Q: The target is leucine-responsive regulatory protein.

Target sequence: MKLDRYDLKILDILSHDGRITKSKLAEAINLSVSPCWERVRRLEKAGVIQGYGARLDPSRVVKRTPVWVQIELGTHHAASFARFEKAVADTPEVTECVAVGGGVDYLVKFEADSIDAYQRTIDAWLMSDLGIERYFTYIVTKTVKRTTPPLSLHDDAS

Starting binder: HRRRRRYLFEREREFSSRRDALRFVNSILREVFSDLDAIYFAEFSLSKERENGGGDRRADKYRVYVEVVFANSREAAERFELALRRR

Backbone model:
């Protein structure tokens, strides 16, 4: 699916204000309500918009210390990656995981309810046949920045 | 200048069982979390090492490296070490 500049403006606005009214969204992108809404529905049907959710301040809800883990697998073939990635997908306390290059296979972010919960998950992963050969655990002592990147192009003005 | 130096707790150990290596790492990790405000930086690694490249599981070794750097205080580092001995 190709996205035009109106689609990108819709996505940028919705990524920051998912509760915006149809009329205000249409006004912001200089379309009438009907064609604006049709674009939103198309973006949702195509899976470009995967859903909507509240953004929470975790410090006001739960006390968690994020932990970052670098993972190195012993075997580097598709079955090994698929097994590890399935274990990640099945682990609710993992909130981010990316495959990387350069001697590390994955970077994994845990946000567990307690250090004991994190330790139980890591212990289970290592005792499973996931092929983890080495891991490094880094305790997050401060979150300096965490934002949603801009999605729209603003150069159409002037 | 010494202003870049921080008080340091550092351990490197080798274990013949993964469970013992995890127990060691986990005991130190738990203490880091109990005094997190005193911690500037903490890194834990556990790696499985095979002697002479063999595939024999009983020949596997597990190397643990732990580095904890304390913010501003020798006393925090000493408190940390004392707490570990009591566990």

All structures, and all verdicts on whether binding rises, falls or holds, are computed rather than measured.

The first trial is E43R, in the binder's second strand, where the glutamate rests against target Y138. What happens?

A: The substitution is predicted to be harmful, so the starting binder remains the working design. The variant cannot be placed reliably on the target, which leaves no contacts to explain the effect of reversing this charge.

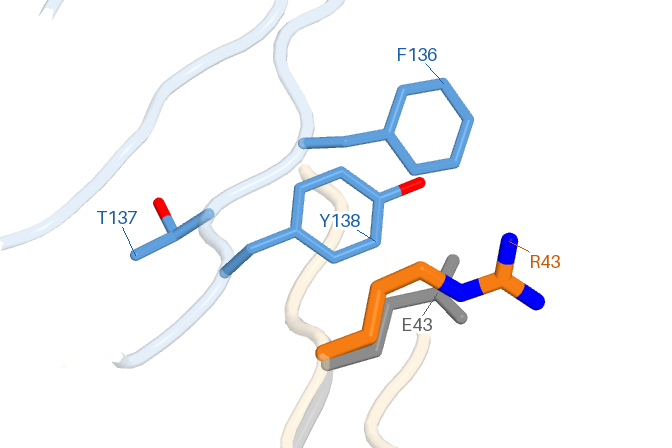
E43R near target F136, T137 and Y138, with the old side chain gray, the new one orange and target residues blue. Dashes in these pictures mark polar contacts in a single prediction; only those that persist from model to model count as bonds in the text.

Q: What about L46I? This strand leucine touches target Y135, and their backbones share a hydrogen bond.

A: It is expected to hurt. The binding geometry is uncertain, but since isoleucine is similarly hydrophobic and branches nearer the backbone, shape may matter here.

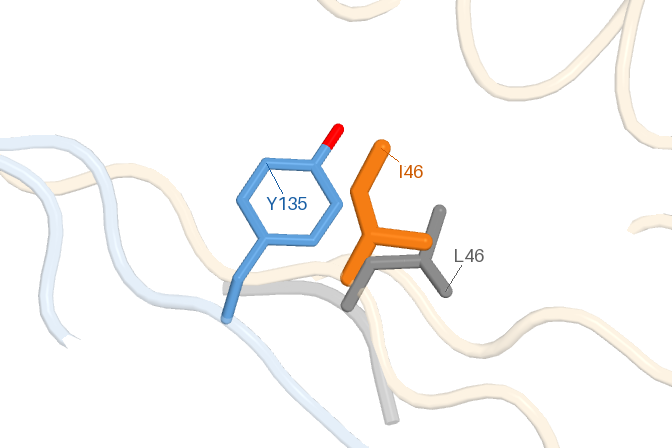
L46I beside target Y135.

Q: Next is L22V+L36A+L46I. In the binder's first helix, L22 meets target D123 and L126, and L36 meets target T65; L46 pairs with target Y135.

A: The modelled interaction gets much weaker, with no dependable placement. The loss exceeds that of L46I alone, suggesting an added cost from shortening one or both helix leucines.

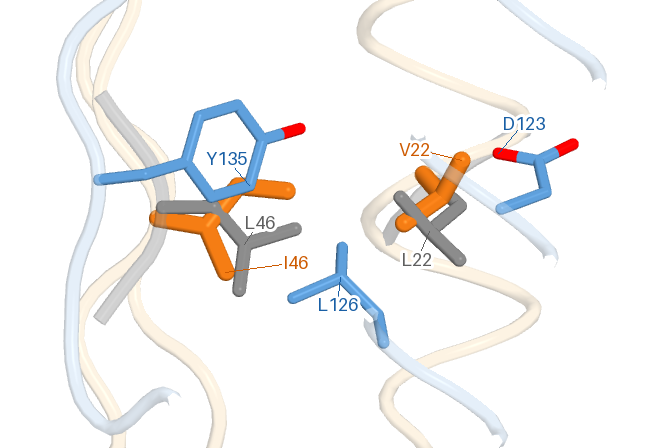
L22V and L46I overlaid on the earlier pose, with target D123, L126 and Y135.

Q: How does L22N+F44D+K48L fare? L22 lies against target D123 and L126, while F44 and K48 form backbone hydrogen bonds with target T137 and E133, respectively.

A: It is predicted to be very harmful, and its contacts are unresolved. Polar groups at 22 and 44 may be costly to bury, though no substitution can be singled out.

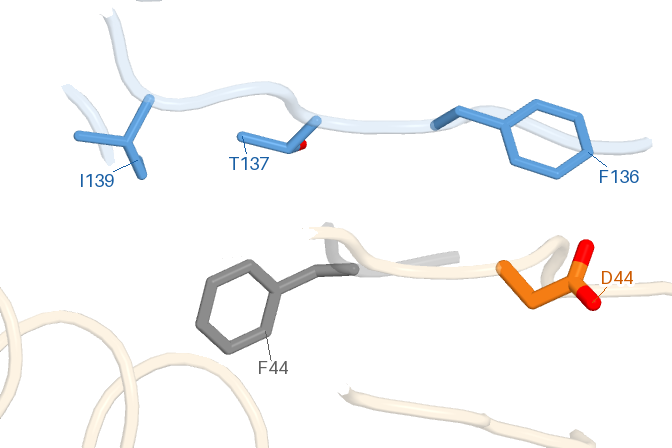
F44D overlaid on the earlier pose, with target F136, T137 and I139.

Q: And L29Y+S45W+S47D? Helix residue L29 nestles among target I115, Y118, Q119 and I139. On the strand, S45 touches target F136 and S47 touches target R134.

A: This is expected to hurt badly. No trustworthy arrangement emerges, so crowding by the larger aromatic side chains is only a possibility.

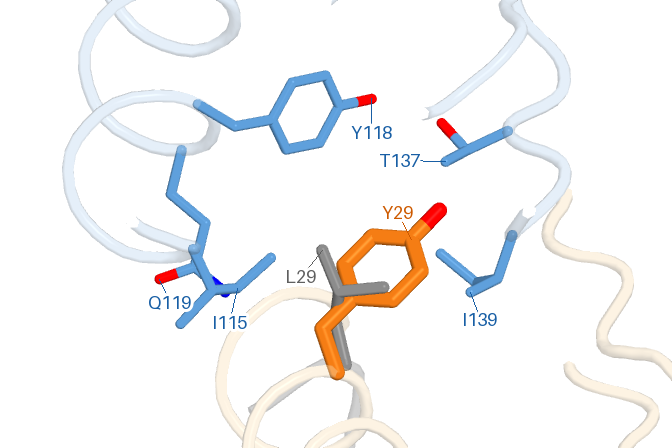
L29Y overlaid on the earlier pose, with target I115, Y118, Q119 and I139.

Q: What does K48A do alone? The lysine's backbone bonds to that of target E133.

A: The modelled interaction becomes far weaker, and the binder's position is uncertain. Alanine could make the same backbone bond, so the contacts don't explain this.

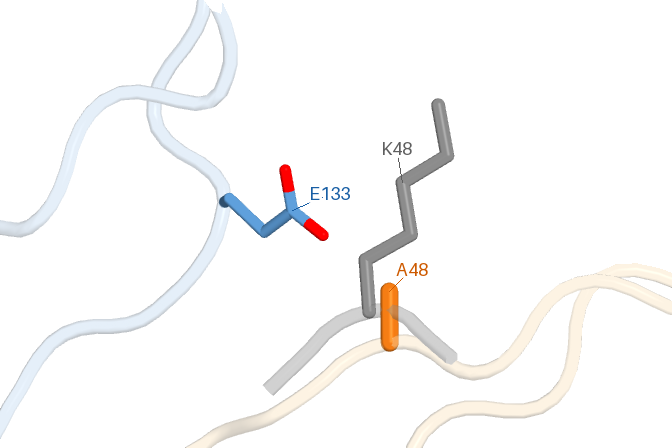
K48A overlaid on the earlier pose, with target E133.

Q: L22A+L46M changes the leucine facing target D123 and L126, and the one facing target Y135. What follows?

A: The pair is predicted to be harmful, with no clear binding mode. Alanine offers less surface and methionine is more flexible, so either might fit less snugly than leucine.

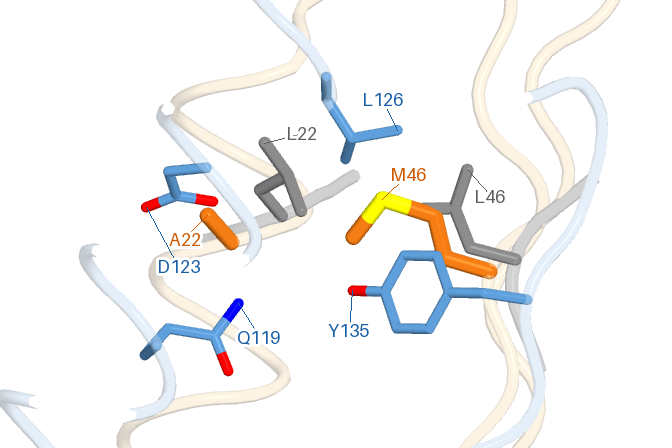
L22A and L46M with target D123, L126 and Y135.

Q: What about N26R+E43R+S47R? Helix residue N26 hydrogen-bonds to target Q119 and D123, while E43 and S47 touch target Y138 and R134.

A: It is expected to hurt greatly, and the new contacts cannot be assigned. The loss exceeds that of E43R alone, perhaps because so much positive charge is added together.

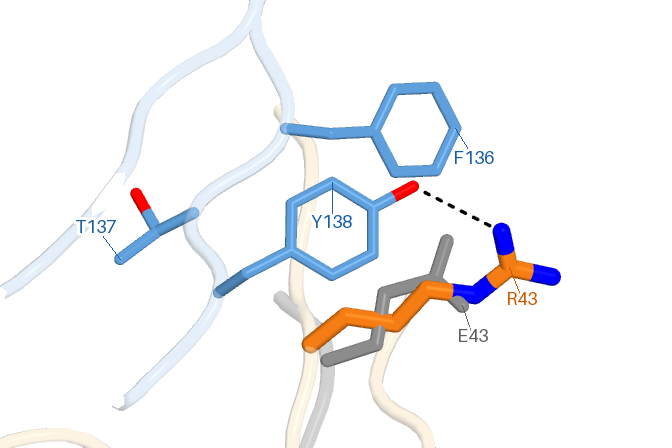
E43R with target F136, T137 and Y138.

Q: Next is L22F+V32T, both in the helix. L22 contacts target D123 and L126, and V32 only grazes target I139.

A: The modelled interaction weakens, without a reliable placement. Phenylalanine may fit poorly, or threonine may be too polar for its surroundings; the trial doesn't separate them.

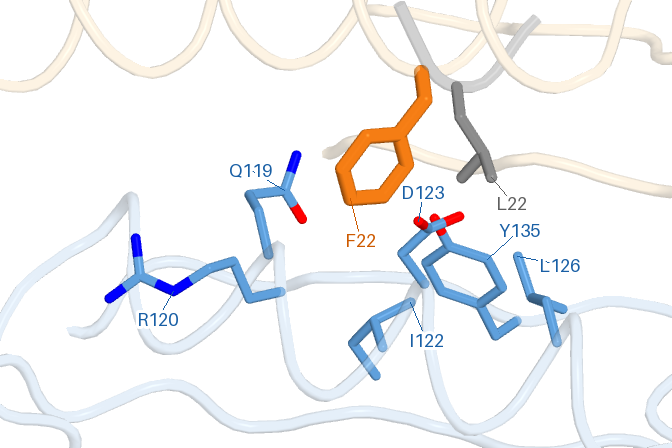
L22F among target I122, D123, L126 and Y135.

Q: And R18L+F33M+F44V? In the helix, R18 touches target L126, and F33 lies against target T65, I115 and I139. F44 pairs with the backbone of target T137.

A: This is predicted to be very helpful and becomes the working design. L18 contacts target L126 and M127, while M33 and V44 keep their predecessors' partners. Binder L29 now reaches target T137, V32 settles against target I139, and A42 gains a backbone bond to that same isoleucine. Binder R30 loses its hydrogen bond to target Q119, and L36 leaves target T65. Slimmer hydrophobic side chains may let helix and strand seat better, but the credit belongs to the set.

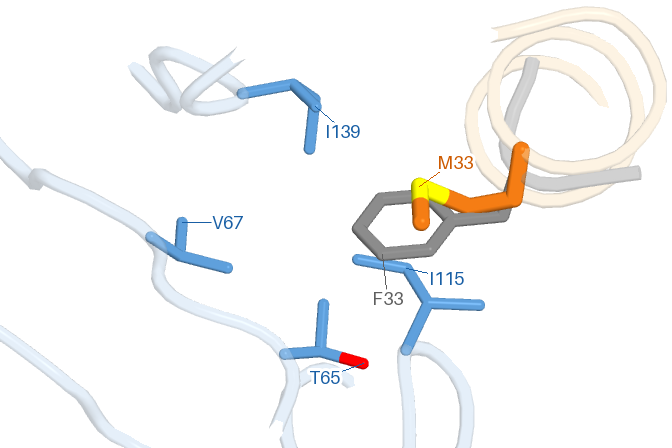
F33M among target T65, V67, I115 and I139.

Q: What does N26L do on that background, where the asparagine simply rests against target Q119?

A: The modelled interaction gets stronger, and the substitution is carried forward. L26 keeps target Q119 and also touches target D116. With asparagine no longer hydrogen-bonding to the target, a nonpolar side chain probably covers this surface better.

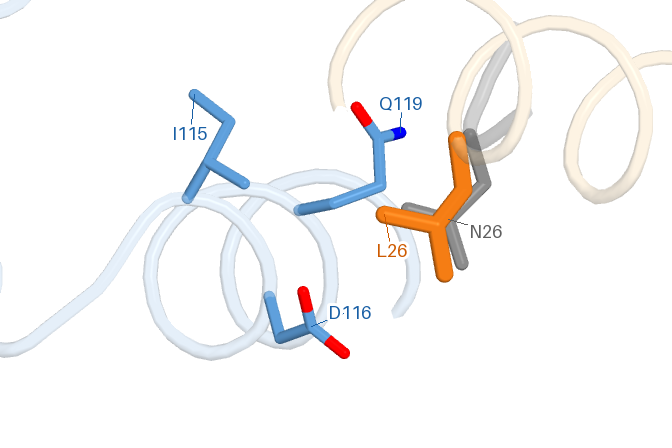
N26L with target I115, D116 and Q119.

Q: How about L36S+I39Y+L46Y? L36 skims target I139, V140 and T141, loop residue I39 skims target T141, and L46 pairs with target Y135.

A: It is expected to hurt severely. S36 and Y39 just brush target T141. Y46 keeps target Y135 and adds target L126, while binder E43 loses contact with target F136. The bulky tyrosine at 46 may disturb the strand, though its effect isn't isolated.

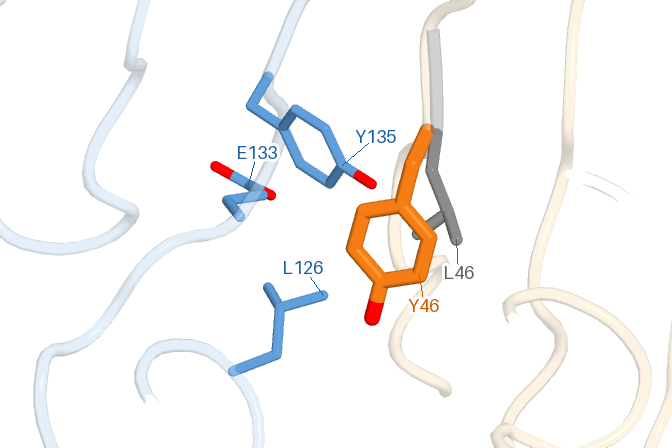
L46Y with target L126, E133 and Y135.

Q: Next is E43R+S45G. Here E43 touches target F136 and Y138, hydrogen-bonding to the latter, and S45 touches target F136.

A: The pair is predicted to be helpful and joins the working design. R43 keeps the glutamate's contacts, including the hydrogen bond. G45 only grazes target Y135 and F136, and binder Y65, in the third strand, now meets target F136, possibly because glycine makes room. E43R alone is unfavorable in the starting binder, so its effect seems to depend on context, or S45G outweighs it.

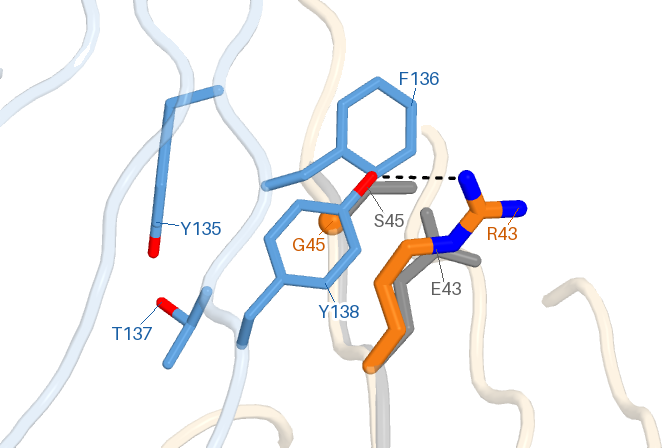
E43R and S45G with target Y135, F136, T137 and Y138.

Q: What about L18A+R43Y? L18 by now only brushes target L126 and M127. R43 lies against target F136 and Y138, with a hydrogen bond to the latter.

A: The modelled interaction gets weaker. A18 touches target M127, and Y43 keeps both aromatic neighbors without the hydrogen bond. Binder L46 and K48 gain target L126, but L29, F41 and A42 lose side-chain packing with target Y118, Y138 and I139, respectively. The missing bond or the shifted packing could be responsible.

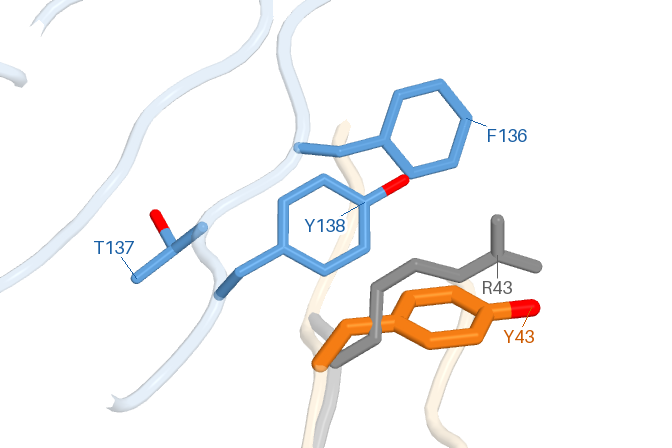
R43Y with target F136, T137 and Y138.

Q: And R4I+L46Y+K48R? Loop residue R4 has no lasting target contact, while L46 and K48 pair with target Y135 and E133.

A: It is predicted to be very harmful. I4 stays unengaged, and both backbone pairings survive. Y46 adds target L126 and a hydrogen bond to the backbone of target I132, and R48 leans on target E133. The helix gains contacts with target I115, I122 and M127, but L26 loses target D116, and L29 loses target I115 and Y118. New contacts near the strand's end may come at the expense of the helix's fit.

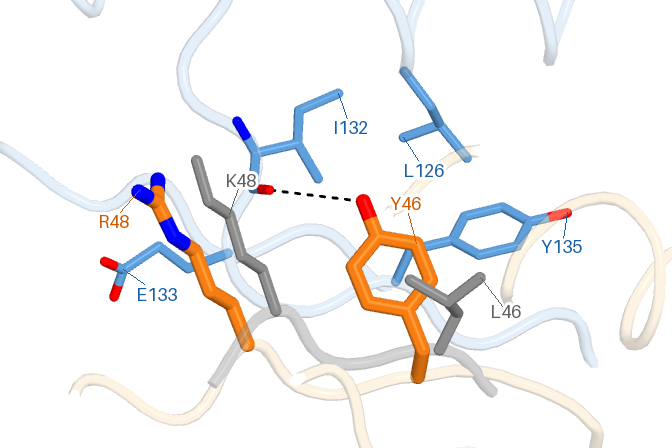
L46Y and K48R with target L126, I132, E133 and Y135.

Q: How does L26R+I39V+S47A fare? L26 contacts target D116 and Q119, I39 skims target T141, and S47 touches target R134.

A: It is predicted to be harmless but no clear gain, so the working design stands. R26 keeps target Q119 and forms a salt bridge with target D123, while V39 and A47 retain the earlier contacts. The bridge may offset lost packing, including that of binder L29 with target Y118.

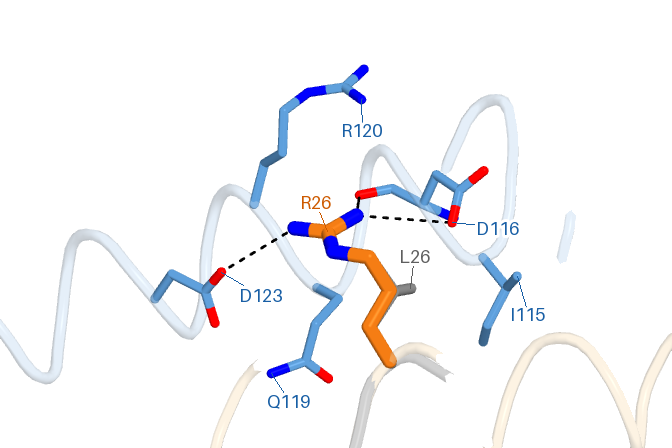
L26R with target D116, Q119 and D123.

Q: What about I39H+R43F? I39 lightly touches target T141, and R43 contacts target F136 and hydrogen-bonds to target Y138.

A: The modelled interaction gets much weaker. H39 remains marginal, and F43 touches both target rings but cannot supply the hydrogen bond. Binder F41 loses target Y138, and binder Y65 loses target F136. As with R43Y, a ring here may unsettle neighboring packing, though neither substitution appears alone.

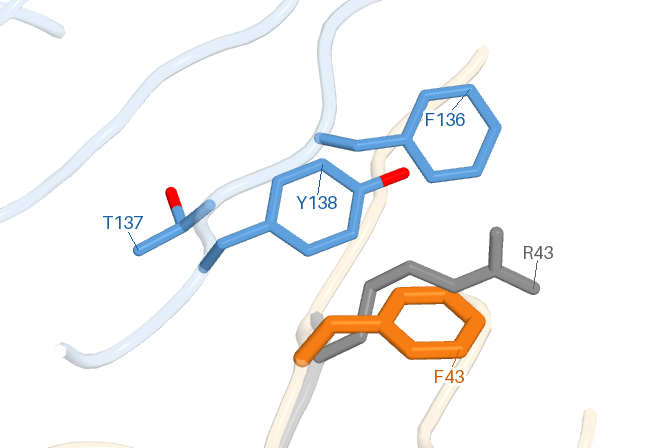
R43F with target F136, T137 and Y138.

Q: And L22Y+V44F+S47K? L22 meets target D123 and L126, V44 pairs with target T137, and S47 touches target R134.

A: This is expected to hurt greatly, and no credible placement emerges. Bulk at 22 and 44, or a positive charge beside target R134, could contribute.

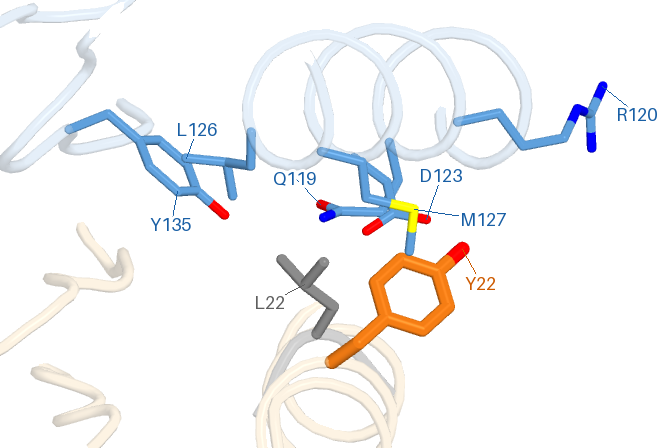
L22Y with target D123, L126, M127 and Y135.

Q: Which design comes out best overall?

A: The one carrying R18L+N26L+F33M+E43R+F44V+S45G. It has a confidently modelled interface and is predicted to bind far better than the start.

Final sequence: HRRRRRYLFEREREFSSLRDALRFVLSILREVMSDLDAIYFARVGLSKERENGGGDRRADKYRVYVEVVFANSREAAERFELALRRR

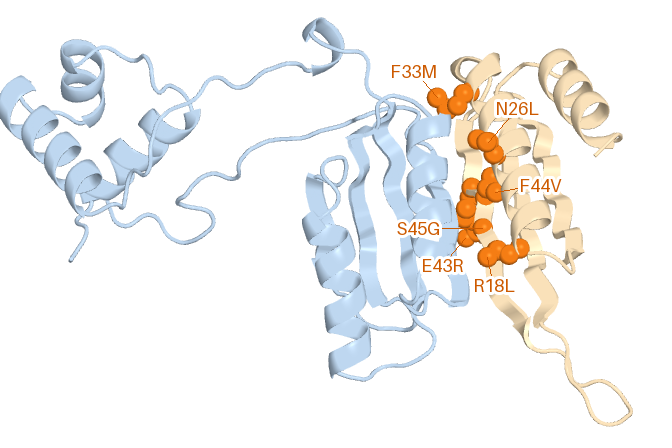
The final complex, with the target pale blue, the binder pale orange and side chains that differ from the start as orange spheres.

Q: What does this target want from a binder?

A: The predictions favor a paired strand beside a largely hydrophobic helix face. Binder A42, V44, L46 and K48 make backbone bonds to target I139, T137, Y135 and E133. Binder F41, R43 and Y65 cover target F136 and Y138, with a hydrogen-bonding side chain apparently preferred at 43, and arginine favored there alongside G45.

On the helix, they favor medium-sized nonpolar side chains: L22 against target D123 and L126, L26 against target D116 and Q119, and L29, V32 and M33 over the patch around target I115 and I139. Binder R30 adds a salt bridge to target D116.

They also favor keeping L22, L46 and K48, since every variant replacing them fares worse, and avoiding aromatic rings at 22, 29, 43, 44 and 46. Apart from L46I and K48A, those warnings rest on combined substitutions, so they are less certain for any one position.